Side-chain replacements in a minibinder against the acetylase RimI

The target is the ribosomal protein S18 acetylase RimI from Halobacteria, or possibly one domain of it, and the binder is an 84-residue minibinder. All structures and binding outcomes here are computed, not measured.

Target sequence: MAVREATTDDVDAIREVARRSWEQDYPDVLSRESIREGVGEWYSPELVRDSIVWSQALLLVADRDDEVVGFAHAIWEPDDESAHGEGGEGHLLRVYVDPAHRGEGIGGQLLETTVDRLFDRGVDRVKSMVLEENDLGNKFYQSFGFERESTEEISIGDERYTECTYVVRPD

Starting design: QLNLKDLELSERDPETNEMTLSNKDGEIIGKIDATPRGRVSNPELFDELYEKFKDSGLTREQFRRKVAYKAYIHYNRTPFGHSF

The predicted pose of the binder on its target:
């Protein structure tokens, strides 16, 4: 199994991992219609292709025997050297593992590689956001050395949720 | 002094595709028209916003990258973030 940068040949496989992950993991949080709309809106072939080439994005895939079994999607911003600013910041937007391949350490490998590559770009910190009710997600980030920085109330559709922000810094 | 990190984006207006930037008091500082990919699409509207940050020391392109980062995170605030 290897973690590598996505290419445009991976577009359909990435979309399928996203679709399967949303159908499996979020039916109790969102309606089935909202899941379908989200895949069509954020993981259209054009948008996935654009995320592969965007200079502020990093899209990595986990490749097992020529099959994409997971991906991580991150973005970053440069150090602005403002009087009150820290250095640059990275944000891990998504870590998805195909439901059929969970429990094999793939998510951890995606996370670690993505964080390392973000730090290689010179950012001072990497953040991610997880719903408070997502027990697996909260434990996952904590186990990889992320610390909870803050919480915020958000609305998704007609429902309100608590969103936790996690941060990790280089050693 | 205005700091982009202290401003909040509104939800996208479905008729205009615009989002507003406001301070903690709810005062509207400016607007952007960002695509779902977080790219700023209306250069005139963006230039109006950039004028308010001209004392930041950032070039227009550096500022555009920071706005894109902020908009992309805001747009990607969904329940679909983590699945493993």
């Amino acid at each position: 199994m290897a973690v590598r940068e996505a290419t445009t040949d991976d577009v359909d496989a990435i979309r399928e991992v996203a679709r399967r992950s949303w159908e499996q993991d979020y039916p109790d949080v969102l309606s089935r219609e909202s899941i379908r709309e989200g895949v069509g809106e954020w993981y259209s072939p054009e948008l996935v292709r654009d995320s592969i080439v965007w200079s502020q994005a990093l899209l990595l895939v986990a490749d097992r025997d020529d099959e994409v079994v997971g991906f991580a999607h991150a973005i970053w911003e440069p150090d602005d050297e403002s009087a009150h600013g820290e250095g640059g910041e990275g944000h891990l937007l998504r870590v998805y593992v195909d439901p059929a391949h969970r429990g094999e350490g793939i998510g951890g490998q995606l996370l670690e590689t993505t964080v390392d590559r973000l730090f290689d770009r010179g950012v001072d910190r990497v953040k991610s956001m997880v719903l408070e009710e997502n027990d697996l997600g909260n434990k996952f980030y904590q186990s990889f050395g992320f610390e909870r920085e803050s919480t915020e109330e958000i609305s998704i559709g007609d429902e309100r949720y608590t969103e936790c922000t996690y941060v990790v810094r280089p050693d | 002094q205005l700091n982009l990190k202290d401003l909040e984006l509104s939800e996208r207006d479905p008729e205009t595709n615009e989002m507003t930037l406001s301070n903690k008091d709810g005062e509207i500082i400016g607007k952007i028209d960002a695509t779902p990919r977080g790219r700023v699409s209306n250069p005139e509207l963006f230039d109006e916003l950039y004028e308010k940050f001209k004392d930041s020391g950032l070039t227009r392109e550096q500022f555009r990258r920071k706005v894109a980062y902020k908009a992309y995170i805001h747009y990607n605030r969904t329940p679909f973030g983590h699945s493993f």

The starting design meets the target mainly through its second helix and the tail that follows. On the helix, Lys66 forms a salt bridge with target Glu77, Tyr69 lies across target strands around Ile75 and His91, and Tyr72 rests against target Trp54. In the tail, Arg77 pairs with target Glu152 and Glu163, Phe80 sits among nonpolar side chains, and Gly81 and Ser83 hydrogen-bond to the target's backbone. Each variant carries one or two replacements in the binder and is compared with the parent, meaning the best design so far.

1. If arginine 77 is changed to leucine and glycine 81 to phenylalanine, binding is predicted to be poorer. Leu77 gives up the salt bridges to target Glu152 and Glu163 for contact with Met129. Further along the tail, Phe81 leans on target Arg94 but lacks glycine's backbone hydrogen bond to Val95. The effects of the two replacements cannot be separated here, and neither is kept.

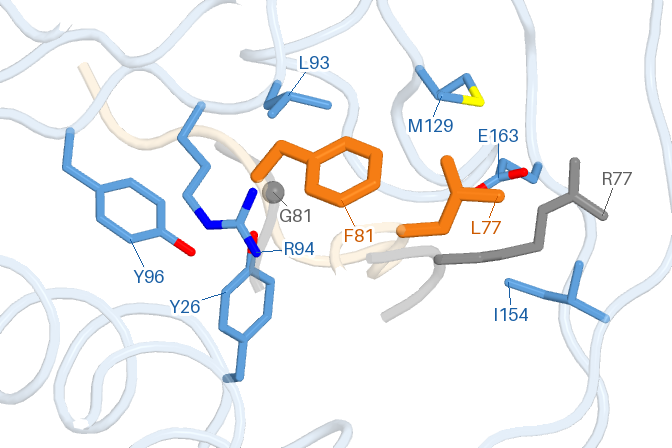
Arginine 77 to leucine and glycine 81 to phenylalanine, with old side chains gray, new ones orange, and target residues including Arg94, Met129 and Glu163 blue. Here and below, any dashes link polar atoms that lie close in one sampled model; a bond that most other predictions lack is treated as absent in the text.

2. The variant combining tyrosine 69 to arginine with asparagine 76 to aspartate, modelled with the target, seems a far weaker binder. In the parent's helix, Tyr69 covers a broad patch and hydrogen-bonds to target Glu89, while Asn76 only grazes target Trp42, Leu93 and Arg94. The variant cannot be placed reliably, so its contacts are unknown. Losing the aromatic ring or putting a charge near nonpolar residues could each be costly. The parent stays.

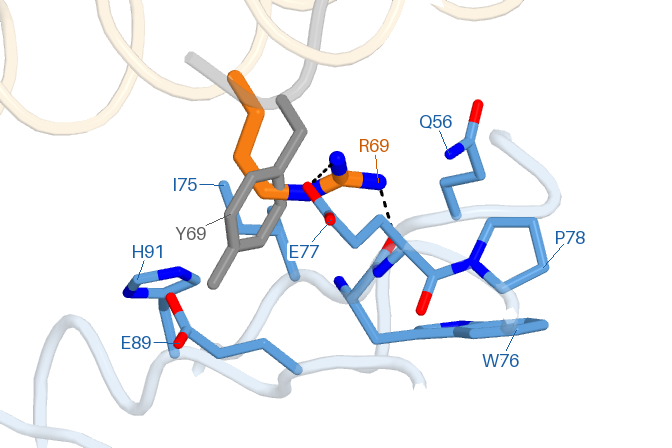
Tyrosine 69 to arginine, shown with target Ile75, Trp76, Glu89 and His91.

3. For arginine 77 to aspartate, predicted binding is lower. Asp77 hydrogen-bonds to target His91 and touches Leu93 and Met129, but the salt bridges to Glu152 and Glu163 are gone. With only one residue changed, this result suggests that the acidic patch prefers a positive partner, which also fits the first variant. Arg77 is retained.

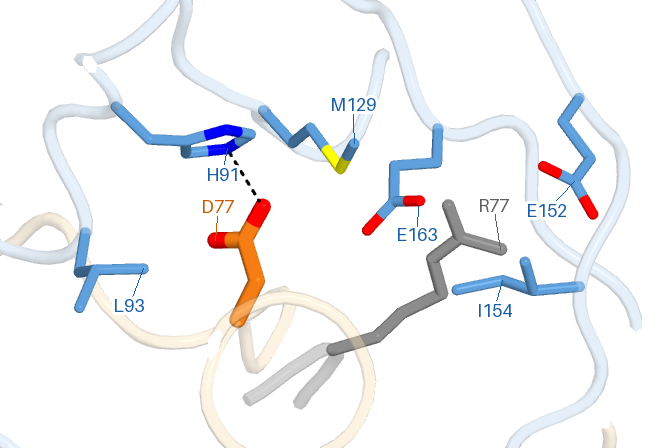
Arginine 77 to aspartate, shown with target His91, Glu152 and Glu163.

4. Changing arginine 65 to threonine leaves computed target engagement comparable to the parent's. This helix position loses its packing and backbone hydrogen bond with target Gln56 and touches Pro78 instead, while binder Tyr75 gains a backbone hydrogen bond to target Trp42. The gains and losses may roughly cancel, and the replacement is not adopted.

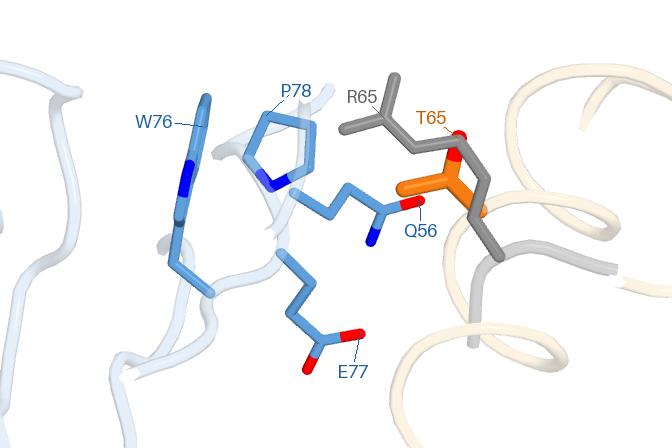
Arginine 65 to threonine, shown with target Gln56 and Pro78.

5. If proline 79 is changed to arginine and serine 83 to valine, binding is expected to be poorer. Position 79 leaves target Leu131 and Ile156 for Trp42. Val83 touches target Tyr141 but loses serine's hydrogen bonds to Asp25, Arg102 and the backbone of Val95 and Val97, and the binder shifts. Either the missing hydroxyl or the loss of proline's rigidity could unsettle the tail. Both replacements are dropped.

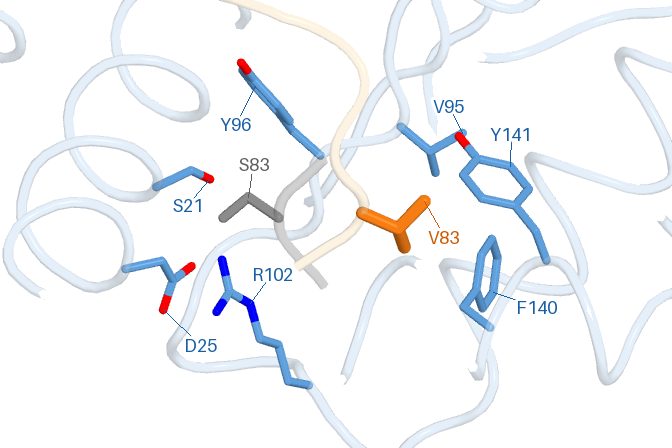
Serine 83 to valine, shown with target Asp25, Val95, Arg102 and Tyr141.

6. The asparagine 76 to methionine variant, modelled in the complex, is seemingly a stronger binder. Where asparagine hardly reaches the surface, Met76 packs against target Trp42, Leu47 and Leu93 and makes a backbone hydrogen bond to Arg94. A longer, flexible, nonpolar side chain probably fills this hydrophobic patch well enough to outweigh hydrogen bonds lost at binder His82 and Ser83. This variant becomes the parent.

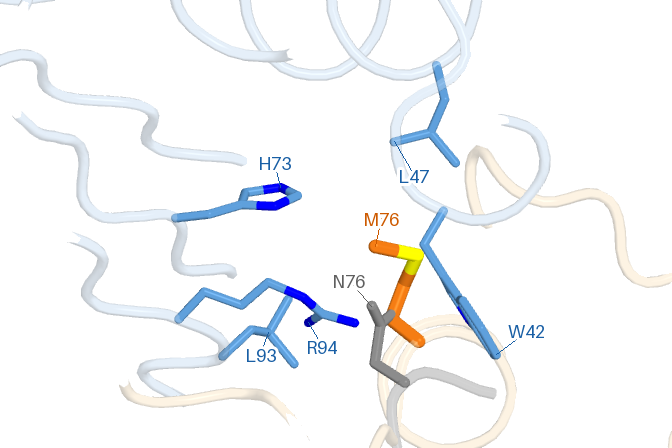
Asparagine 76 to methionine, shown with target Trp42, Leu47, Leu93 and Arg94.

7. For isoleucine 73 to leucine, predicted binding is higher. This helix residue keeps its contact with target His91 and loses the one with Ile75, so local packing does not explain the gain. In the tail, Pro79 trades target Ile156 for Leu131 and Ile154, and His82 recovers a backbone hydrogen bond to target Tyr26. Leucine's different branching may let the helix and tail settle better. Leu73 is carried forward with Met76.

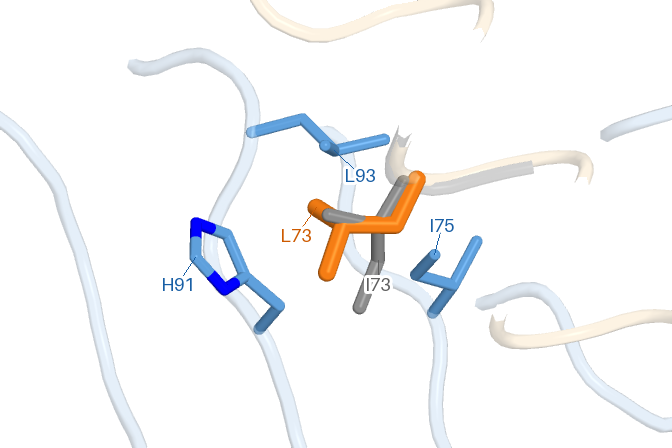
Isoleucine 73 to leucine, shown with target Ile75, His91 and Leu93.

8. Changing glycine 81 to tyrosine has little effect on computed engagement. The backbone hydrogen bond to target Val95 disappears, but the ring lies against Met129 and Glu163 and the residue hydrogen-bonds to the latter, perhaps in compensation. Position 81 evidently has room for an aromatic group, so bulk there need not explain the first variant's result. The parent keeps glycine.

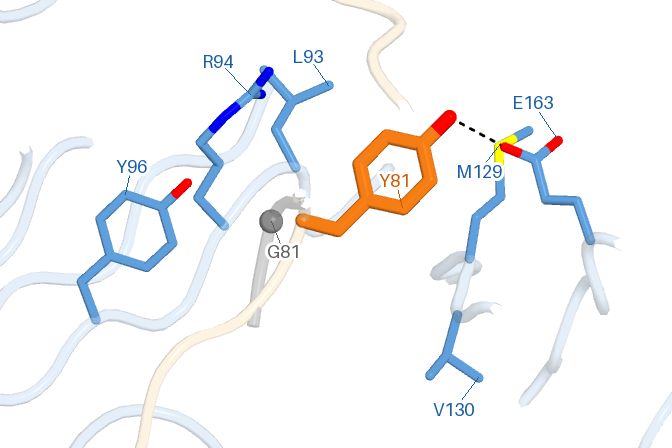
Glycine 81 to tyrosine, shown with target Arg94, Met129 and Glu163.

9. If arginine 65 is changed to serine, binding is predicted to be comparable. Ser65 preserves the backbone hydrogen bond to target Gln56 and the contact with Pro78, losing only the packing against Gln56. As with threonine, the long charged side chain appears dispensable. The parent is unchanged.

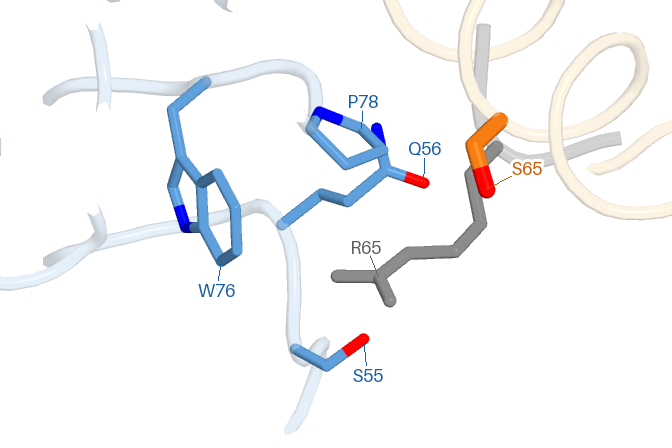
Arginine 65 to serine, shown with target Gln56, Trp76 and Pro78.

10. The threonine 78 to tyrosine variant, as modelled, seems no different as a binder. This tail residue moves its contact from target Arg94 to Trp42. Binder His82 picks up the contact with target Arg94, while binder Ser83 loses its hydrogen bond to target Arg102. The larger ring appears to redistribute contacts without net benefit and is not kept.

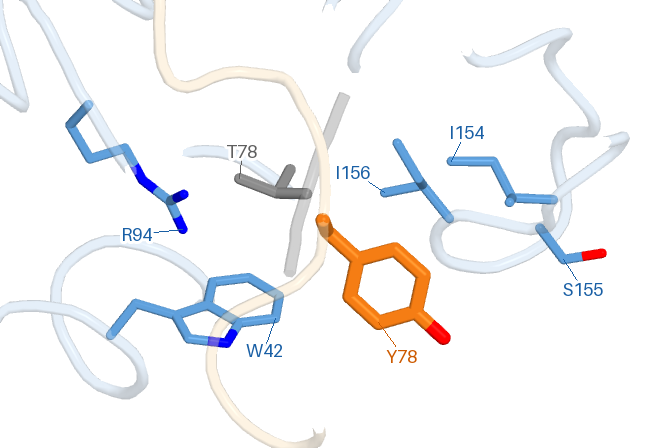
Threonine 78 to tyrosine, shown with target Trp42, Arg94 and Ile156.

11. For serine 83 to threonine, predicted binding is steady. Thr83 maintains the backbone pairing with target Val95 and Val97 and the hydrogen bond to Arg102, and it bonds to Ser21 in place of Asp25. Threonine resembles valine in shape but carries a hydroxyl, which probably lets it satisfy this polar site. Serine remains in the parent.

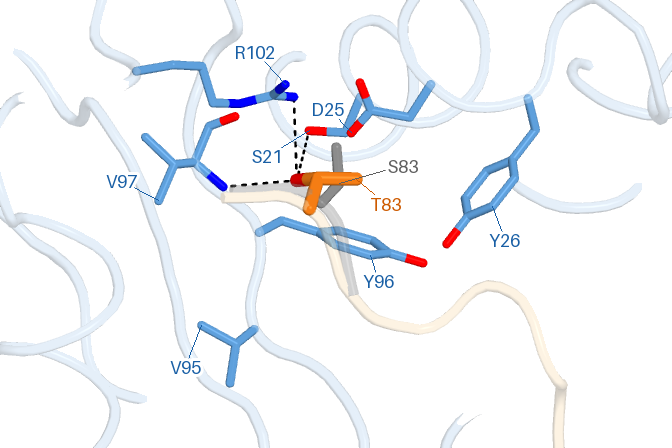
Serine 83 to threonine, shown with target Ser21, Asp25, Val97 and Arg102.

12. Changing arginine 65 to leucine reduces computed engagement relative to the parent. Leu65 touches target Pro78 and lets go of Gln56, but threonine does the same without penalty. The difference may lie with binder Tyr69, which here gains contact with target Pro78 and stops packing against Glu89 and His91. Leucine may disturb its neighbour one helical turn away, and it is set aside.

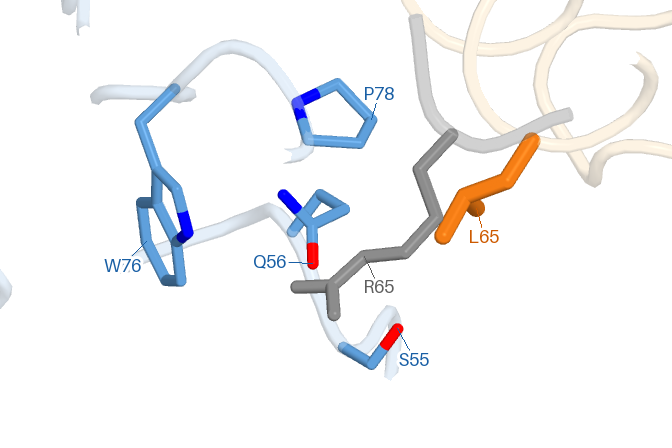
Arginine 65 to leucine, shown with target Gln56, Trp76 and Pro78.

13. If lysine 5 is changed to glutamate and leucine 58 to phenylalanine, binding is expected to be comparable. Both sit in binder loops. Glu5 forfeits a salt bridge with target Glu86 and brings negative charge close to it and to Glu77. Phe58 rests on target Asp80, Ala83 and His84, a region that leucine only brushes. Added packing may offset repulsion, or both effects may be small. Neither replacement is adopted.

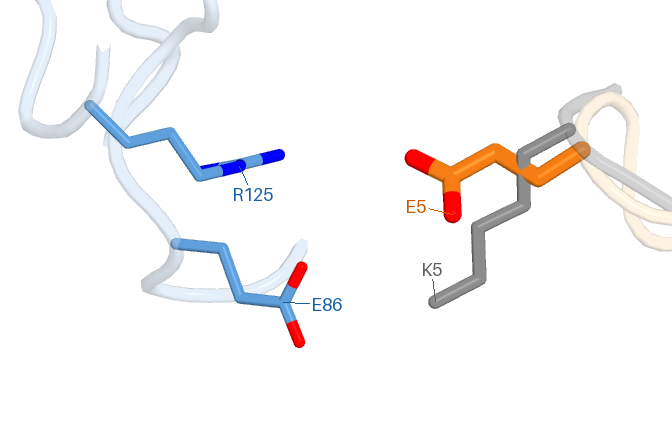
Lysine 5 to glutamate, shown with target Glu86 and Arg125.

14. The variant combining tyrosine 69 to serine with serine 83 to tyrosine is modelled as a far weaker binder. Ser69 hydrogen-bonds to target Gln56 and touches Glu77, but most of the ring's packing vanishes. Tyr83 merely skims target Tyr26 and Tyr96, with none of serine's hydrogen bonds, and the binder changes position. Two likely anchors are disrupted together, so neither can take the blame alone. The parent stays.

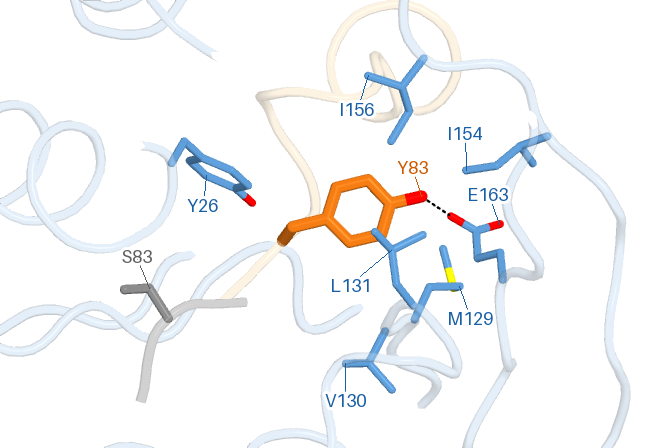
Serine 83 to tyrosine, with the old binder laid onto the new pose, shown with target Tyr26, Met129 and Leu131.

15. For aspartate 33 to leucine together with threonine 35 to proline, predicted binding is higher. Position 33 lies in the binder's second strand and position 35 in a loop, and neither has lasting contact with the target before or after. Elsewhere, binder Arg12 gains a salt bridge with target Glu41 and binder Pro36 meets target Asp50, while binder Tyr72 leaves target His73. The benefit is presumably indirect, perhaps through loop shape, and cannot be assigned to either replacement. Both enter the parent.

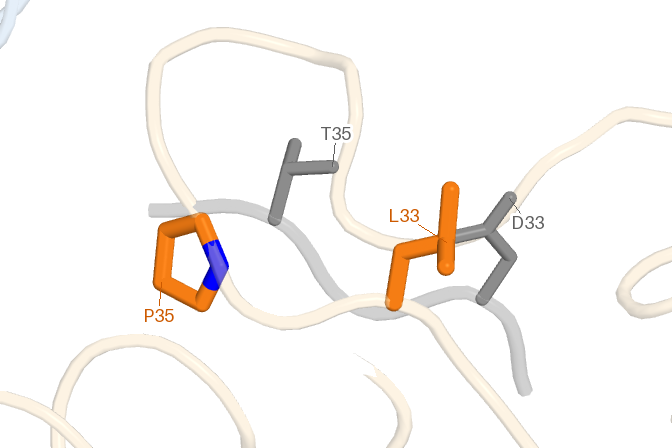
Aspartate 33 to leucine and threonine 35 to proline, with no target residue near enough to draw.

16. Changing tyrosine 72 to tryptophan leaves computed engagement level with the parent's. The larger ring keeps target Leu47, Trp54 and Ile75 and also reaches Asp50 and His73. Meanwhile, binder Pro36 loses target Asp50 and binder Met76 loses target Tyr43. Extra contact at this helix position seems to come at the expense of others, and Tyr72 is retained.

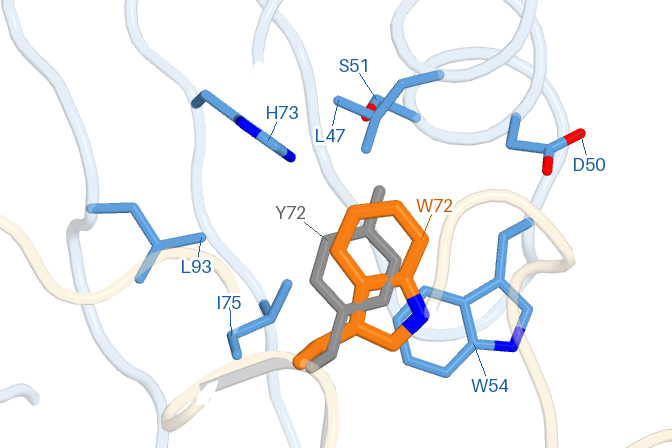
Tyrosine 72 to tryptophan, shown with target Leu47, Asp50, Trp54 and His73.

17. If lysine 66 is changed to tyrosine, binding is predicted to be far poorer. Lysine pairs with target Glu77 and lies against Asp80, whereas Tyr66 touches only Glu81. Binder Tyr69 also loses its hydrogen bond and packing with target Glu89, although it gains a bond to His91. This acidic stretch probably favors a flexible positive side chain over a neutral ring. Lys66 stays.

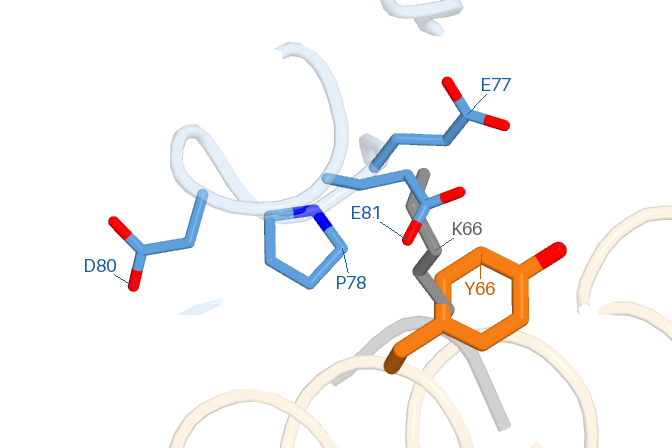
Lysine 66 to tyrosine, shown with target Glu77, Asp80 and Glu81.

The best design overall is variant 15, which carries aspartate 33 to leucine, threonine 35 to proline, isoleucine 73 to leucine and asparagine 76 to methionine. Its predicted binding is far better than that of the starting design, and its interface is modelled with confidence.

Final design: QLNLKDLELSERDPETNEMTLSNKDGEIIGKILAPPRGRVSNPELFDELYEKFKDSGLTREQFRRKVAYKAYLHYMRTPFGHSF

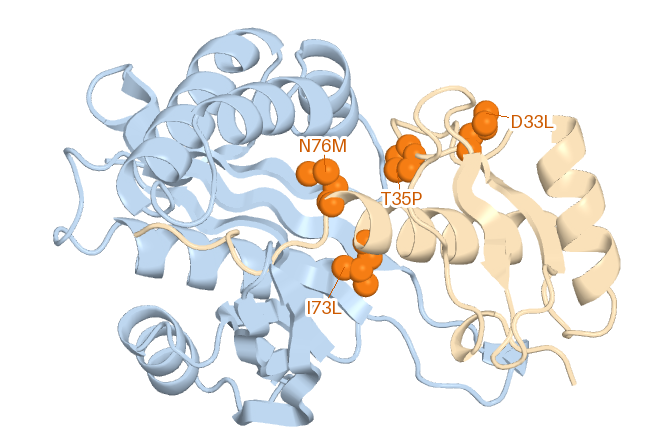
The whole final complex, with the target pale blue, the binder pale orange, and side chains that differ from the start as orange spheres.

Against this target, the predictions favor a helix that combines nonpolar packing with well-placed positive charge. Binder position 76 does better with methionine against target Trp42, Leu47 and Leu93, and position 73 with leucine than with isoleucine. Position 72 accepts tyrosine or tryptophan, while position 66 favors lysine opposite target Glu77. Binder Tyr69 appears central, although its replacements are seen only alongside other changes.

In the tail, the predictions favor arginine at position 77, facing target Glu152 and Glu163, and a small hydroxyl-bearing residue at position 83 that preserves backbone pairing with target Val95 and Val97. Binder Phe80, His82 and Phe84 also carry much of the modelled interface, though alternatives to them are untested. Away from the contact surface, Leu33 and Pro35 are favored as a pair.

Binder positions 78 and 81 tolerate tyrosine, and position 65 tolerates small polar residues, all without predicted gain. The models argue against leucine at 65, against removing the positive charge at 66 or 77, and against changes that strip away the packing of Tyr69 or the hydrogen bonds of Ser83.